A phenylalanine on a helix of the target, an acyl-CoA thioesterase from Alphaproteobacteria, offers its ring to a binder beside a strand with free backbone hydrogen-bonding groups. The design here is a 72-residue minibinder. All structures, and all effects on binding, are computed rather than measured.

Target sequence: MTAETFKTDVTVSFGHCDPAEIVFYPNFFRWFDAAFHSFLESRGCGQKRLKHDLGTVGTGLIDVGATFRSPVTFGETLTLSLTIVEWTSRTVKITYEGHVGTRLAFTGHEVRGLFMAEEGGRLRAAPIEPFRQMLERGRG

Starting binder: MSFFFPPGDYPFRFRVKIPSLDIAERMFRFFGFRVLSRTDSEVVLRSPFGRRYLLRERAENLYELSPIEPRR

Predicted starting complex, target first:
Amino acid sequence: MTAETFKTDVTVSFGHCDPAEIVFYPNFFRWFDAAFHSFLESRGCGQKRLKHDLGTVGTGLIDVGATFRSPVTFGETLTLSLTIVEWTSRTVKITYEGHVGTRLAFTGHEVRGLFMAEEGGRLRAAPIEPFRQMLERGRG
Amino acid sequence: MSFFFPPGDYPFRFRVKIPSLDIAERMFRFFGFRVLSRTDSEVVLRSPFGRRYLLRERAENLYELSPIEPRR
Repeated sequence: MTAETFKTDVTVSFGHCDPAEIVFYPNFFRWFDAAFHSFLESRGCGQKRLKHDLGTVGTGLIDVGATFRSPVTFGETLTLSLTIVEWTSRTVKITYEGHVGTRLAFTGHEVRGLFMAEEGGRLRAAPIEPFRQMLERGRG
Repeated sequence: MSFFFPPGDYPFRFRVKIPSLDIAERMFRFFGFRVLSRTDSEVVLRSPFGRRYLLRERAENLYELSPIEPRR
């Protein structure tokens, strides 16, 4: 299996920024999540397909982290690179790099599980392999 | 859109290298967490799904949100 990097651009607008004109920290994590779901859509594995094919309520976060190296301001174009770096029996780990031009502005990671609803409404992380197989079949 | 959480009440961890506890707290409040209590060094938060979390510094400028085990 070969690691693949998915790239997407974000044009940073004034609405993403706090009064100091730098990006408000929560927006980076929203961008991680949006990039992940865009990647899934690019593989034909959007939320509707996952629910239909796997019976899952969706993928979700178990662990998240980030390091912010320099601020990002409105008017900049942020290139967000997403790489899947590890699979376990129940999880996938994703890393993120955010660049403005050649400047690495931040790094981040997510660990996600595949969640099923149990009777009584509780959630359980399920084996990840069916999701991994769908993702691999969606390689274009 | 649900961006960060498992659908429903499932525990998770969040670690972020940022300048202060106050900034970390504001970020989680923006995500819909509510502050239950705070000291100079720790914040106890409740997620939108009702689970309690502890926010504190774990290393220089590294802030961790971690689940507090629920009442049995």

That ring is the target's Phe29. In the starting model, the binder's first strand pairs with target residues Ile62 to Ala66, its first helix covers Phe24 to Arg30, and its N-terminal loop reaches Phe115 and Leu123. Each mutant is compared with the parent, the leading design at that point, and all replacements are in the binder.

F12L+K17T+M27F is predicted to bind far worse. In the parent, loop residue Phe12 touches the target's Ile62, strand residue Lys17 pairs with Ala66, and helix residue Met27 lies against Tyr25, Pro26 and Phe29. The mutant cannot be placed reliably, and the replacements cannot be judged separately.

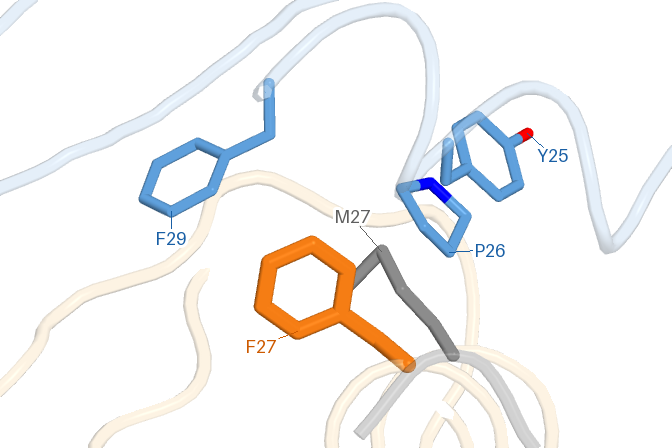
M27F beside the target's Tyr25, Pro26 and Phe29, with the old side chain gray, the new one orange and target residues blue. These views use one predicted model apiece and draw its polar contacts as dashes; some don't hold up in repeat predictions, and the text doesn't count them.

F14H ranks far worse, with no dependable model of the complex. From the binder's strand, Phe14 contacts the target's Phe29 and Val64. Histidine keeps a ring but brings polar nitrogens, which probably suit these hydrocarbon neighbors poorly.

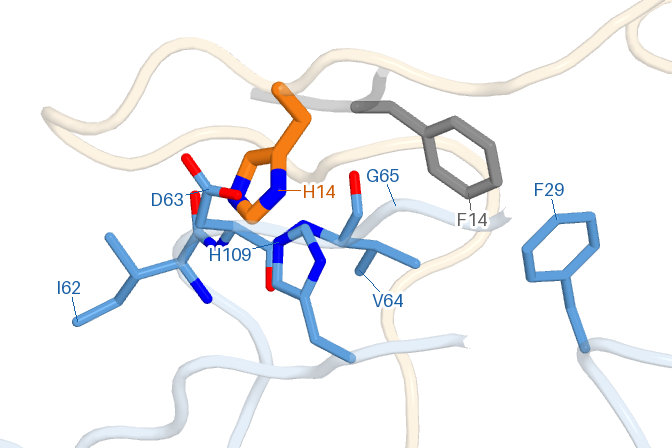
F14H laid onto the parent's pose, near the target's Phe29, Val64 and His109.

F30L is expected to be a weaker binder. Phe30, on the binder's helix, spans the target's Phe24, Pro26 and Arg30, whereas leucine only grazes Pro26. The shorter, branched side chain seems to lack the necessary reach.

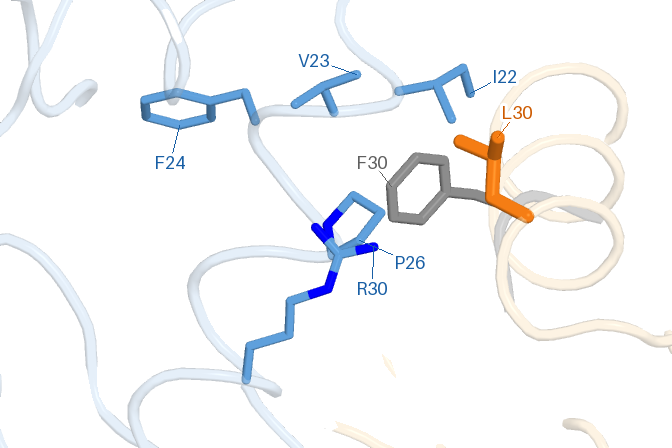
F30L with the target's Phe24, Pro26 and Arg30.

F30Y is predicted to boost binding. Tyrosine preserves the ring's contacts with the target's Phe24, Pro26 and Arg30 and adds a hydrogen bond to that arginine, a plausible source of the gain. This mutant becomes the parent.

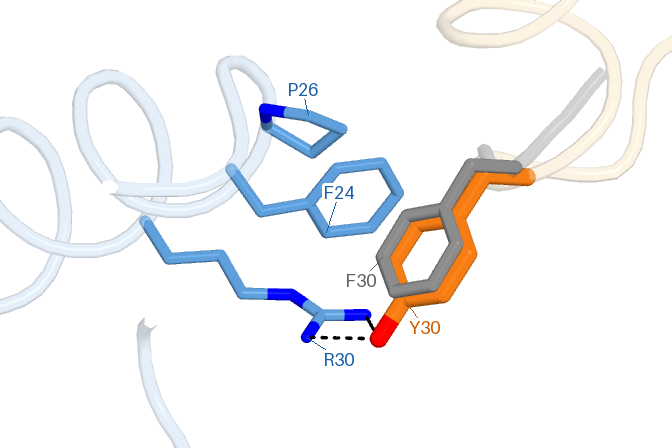
F30Y against the target's Phe24, Pro26 and Arg30.

With F14L, the design ranks far worse. Leucine gives up the target's Phe29 and lies along Leu61 to Val64 as the binder shifts. Binder Tyr10 trades Phe115 for Gly121, while Phe12 and the Arg13 backbone both lose Ile62. Together with the histidine result, this suggests that position 14 needs a side chain both aromatic and nonpolar.

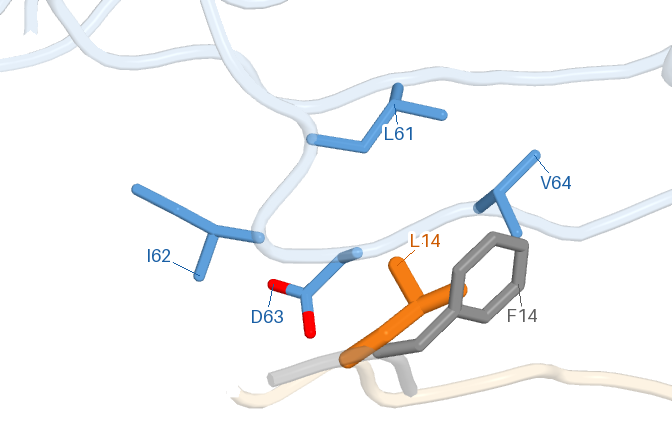
F14L along the target's Leu61 to Val64, with the old binder laid onto the new pose.

F3R leaves predicted binding about the same. Phe3, in the N-terminal loop, rests against the target's Asp33. Arginine could in principle form a salt bridge there, but it hardly reaches the aspartate, and the parent is kept.

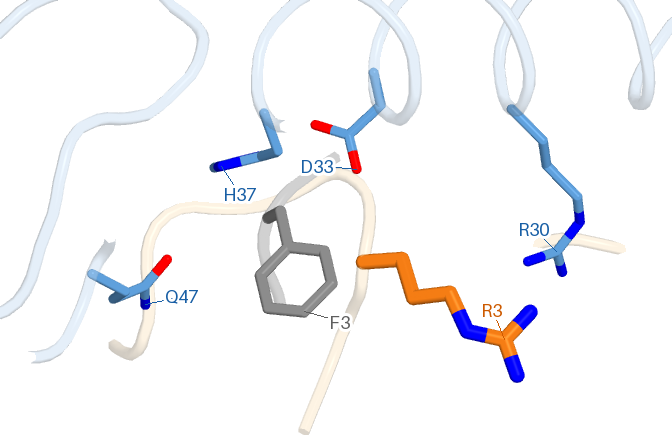
F3R near the target's Arg30, Asp33 and His37.

Y30Q ranks about level with the parent. Glutamine retains the target's Phe24 and Pro26 but loses Arg30, while binder Val16 and Phe31 gain contact with Phe29, perhaps compensating. A ring appears dispensable if the side chain still reaches Phe24 and Pro26, as leucine does not. Tyr30 stays.

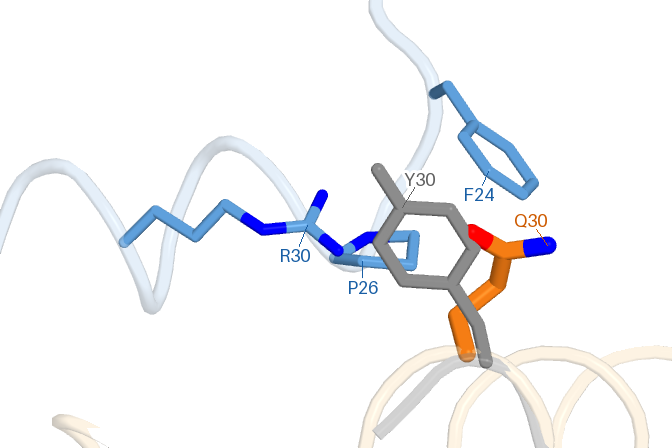
Y30Q among the target's Phe24, Pro26 and Arg30.

F12Y is expected to be a much weaker binder. Either ring touches the target's Ile62 from the loop just before the binder's strand, and Val16 even gains Phe29, so the contacts do not explain the drop. The hydroxyl may be poorly accommodated in nonpolar surroundings.

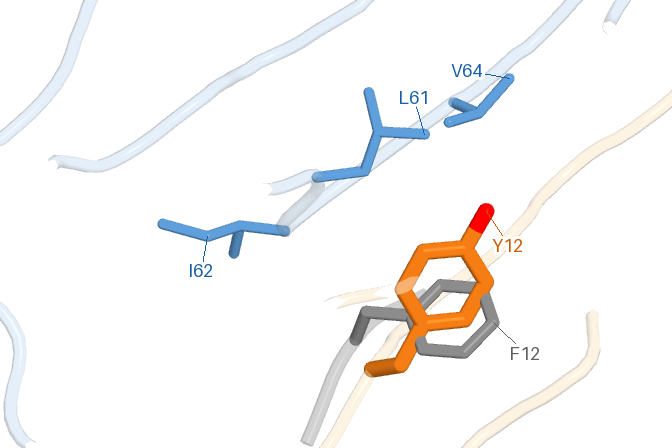
F12Y beside the target's Leu61, Ile62 and Val64.

K17T is predicted to bind better. Threonine keeps lysine's backbone pairing with the target's Ala66 and its contact with Thr67, and adds a hydrogen bond to the Phe68 backbone. Binder Val16 gains Phe29, though Ile18 loses Phe68. The added bond and threonine's preference for strands may secure this end of the pairing, and Thr17 is carried forward.

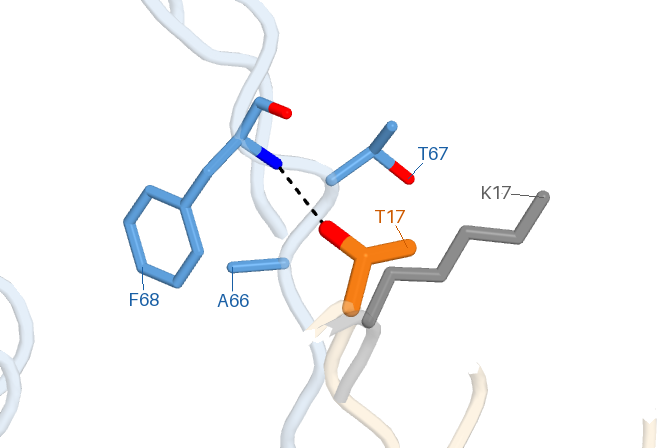
K17T alongside the target's Ala66, Thr67 and Phe68.

F3L+F12L+I23A ranks better. Binder Phe3 touches the target's Arg30 and Asp33 in the parent, but leucine only brushes Asp33. Leu12 keeps the ring's contacts with Leu61 and Ile62, and on the helix Ala23 gives up Tyr25. These mostly reduced contacts do not account for the gain, and no single replacement can be credited. All three enter the parent. With Leu12 and Thr17 now accepted together, M27F becomes the likeliest cause of the first mutant's drop, although the backgrounds differ.

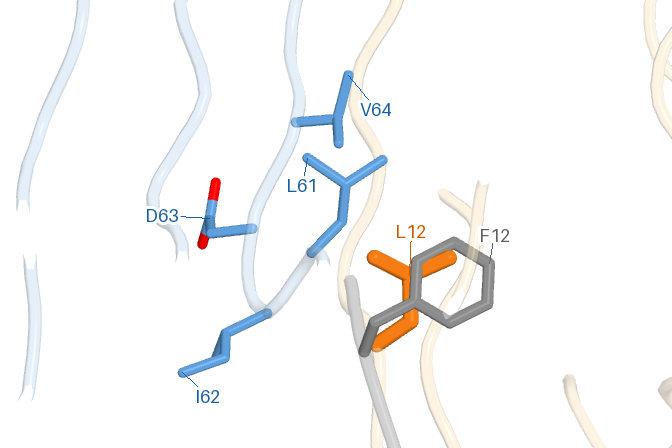
F12L with the target's Leu61 to Val64.

L12V is predicted to diminish binding sharply. Valine still touches the target's Ile62 but loses Leu61. Along the binder's loop, Pro6 leaves Phe115 and Pro7 leaves Val57, despite a new hydrogen bond from Ser2 to Asp33. Valine may be too short to hold this loop in place.

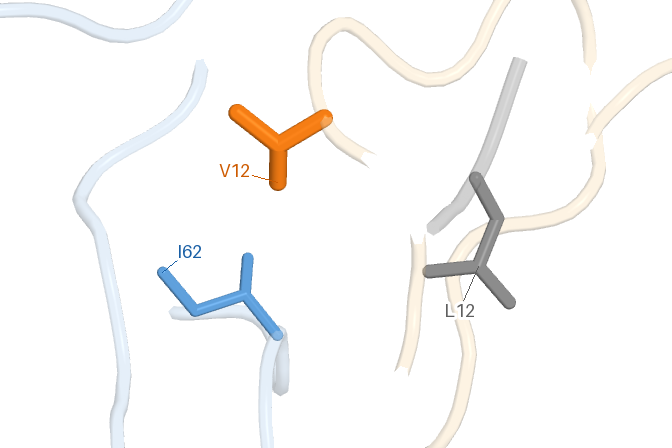
L12V at the target's Ile62, with the old binder laid onto the new pose.

For V16I+I18T+M27R, the prediction is far worse binding, and no trustworthy arrangement emerges. In the parent, strand residue Val16 touches the target's Phe29 and Phe68, loop residue Ile18 touches Tyr25, and Met27 covers Tyr25, Pro26 and Phe29. Extra bulk, a hydroxyl or a charge could each disturb this hydrophobic cluster, and their shares are unknown.

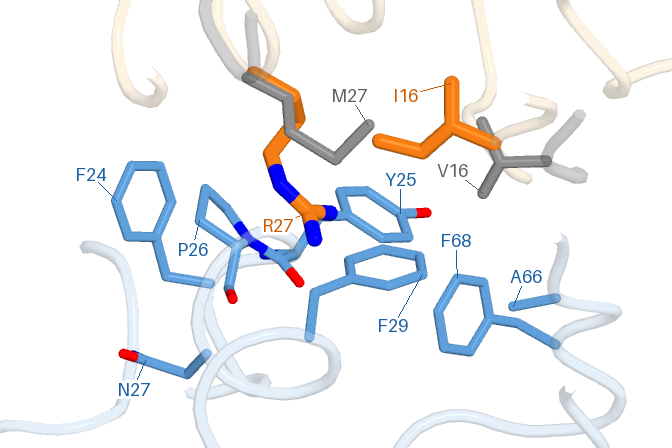
M27R and V16I laid onto the parent's pose, near the target's Tyr25, Pro26, Phe29 and Phe68.

F5Y is expected to be a stronger binder. In the N-terminal loop, Phe5 only skims the target's Gly60, whereas tyrosine lies against Gln47 and hydrogen-bonds to it. Binder Pro6 takes over Val57 from Pro7 and adds Gly58, and Asp9 forms a backbone hydrogen bond with Leu123. A polar anchor seems to settle the loop, and Tyr5 joins the parent.

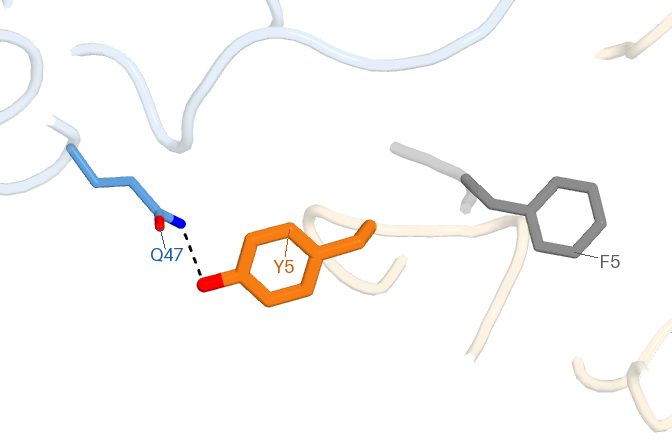
F5Y and the target's Gln47.

L12P ranks far worse, leaving the binder's position uncertain. Leucine's contacts with the target's Leu61 and Ile62 may be beyond proline's reach. Proline also constrains the backbone just before binder Arg13, where strand pairing begins.

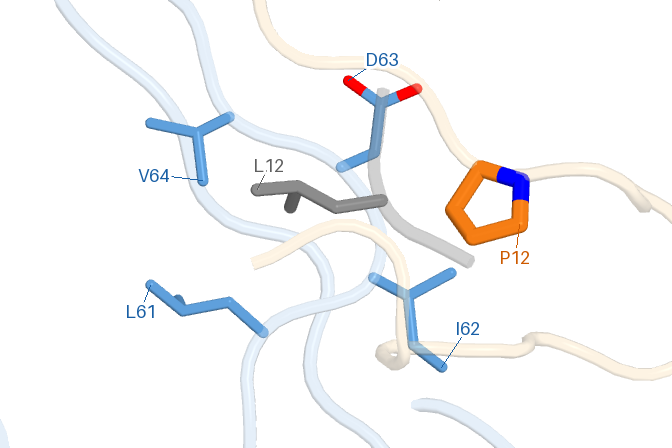
L12P laid onto the parent's pose, by the target's Leu61 to Val64.

Y5M+R13K+Y30L is predicted to bind much worse and yields no convincing complex. It removes the binder tyrosines that hydrogen-bond to the target's Gln47 and Arg30. Arg13 pairs with Ile62 and Val64 through its backbone, which lysine could also do. Earlier results make the tyrosines the likelier cause, but this mutant cannot isolate them.

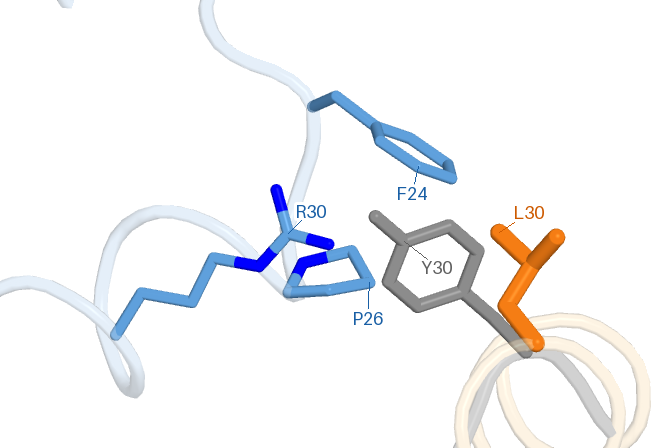
Y30L laid onto the parent's pose, facing the target's Phe24, Pro26 and Arg30.

L3F is predicted to diminish binding greatly. Leu3 scarcely meets the target's Leu61, while phenylalanine presses against both Leu61 and Phe29. However, binder Met1 loses Arg30 and Tyr5 no longer lies against Gln47. Earlier parents tolerate Phe3, facing Asp33, so the cost probably depends on the loop's new arrangement, where the ring may displace more useful contacts.

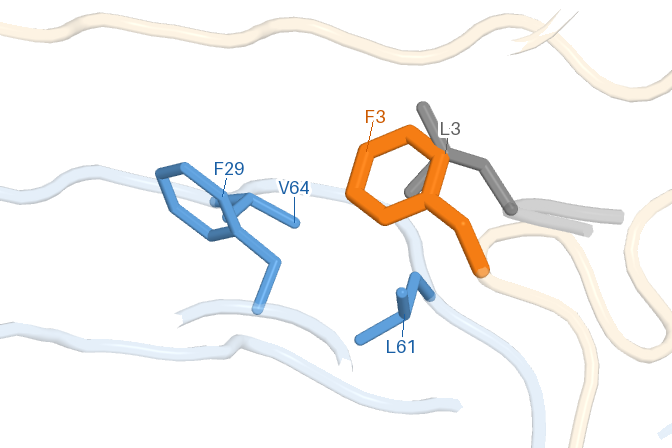
L3F near the target's Phe29, Leu61 and Val64.

V16N is expected to be a far weaker binder, and its placement is unreliable. Valine sits against the target's Phe29 and Phe68. Asparagine puts a polar amide beside those rings and favors strands less, and either effect could weaken the pairing.

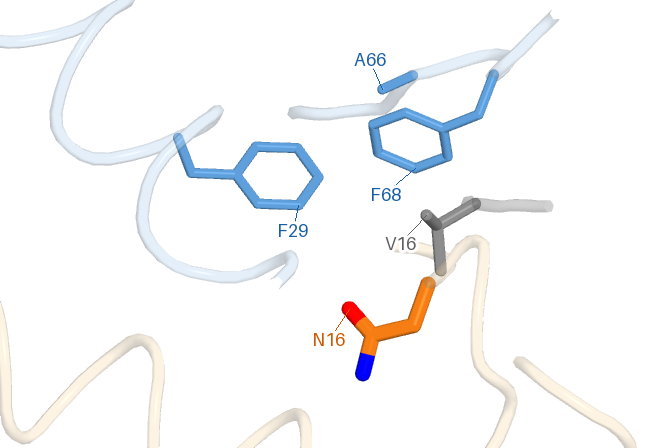
V16N with the target's Phe29, Ala66 and Phe68.

The best design overall carries F3L+F5Y+F12L+K17T+I23A+F30Y. It ranks far better than the start, and its interface is modelled with confidence.

Final binder: MSLFYPPGDYPLRFRVTIPSLDAAERMFRYFGFRVLSRTDSEVVLRSPFGRRYLLRERAENLYELSPIEPRR

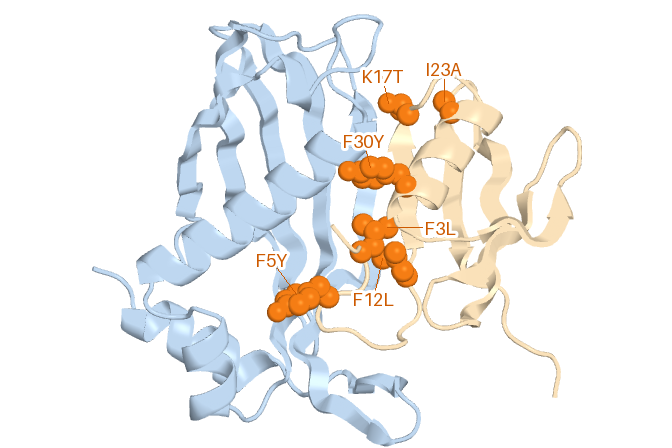
The final complex, with the target pale blue, the binder pale orange and side chains that differ from the start as orange spheres.

The predictions favor a binder strand, here residues 13 to 17, that pairs with the target's Ile62, Val64 and Ala66 and ends in a threonine bonded to the Phe68 backbone. Around the target's Phe29 they favor nonpolar side chains: phenylalanine at binder position 14, valine at 16 and, on the evidence of combined replacements only, methionine at 27. Position 12 suits leucine or phenylalanine against the target's Leu61 and Ile62.

At the margins, the models favor polar groups that reach a partner, namely binder Tyr5 at the target's Gln47 and binder Tyr30 at its Arg30, with glutamine a comparable option at position 30. They disfavor histidine or leucine at binder position 14, asparagine at 16, leucine at 30, and tyrosine, valine or proline at 12. Once the N-terminal loop is anchored at the target's Gln47, they also argue against phenylalanine at binder position 3, even though it adds contacts of its own.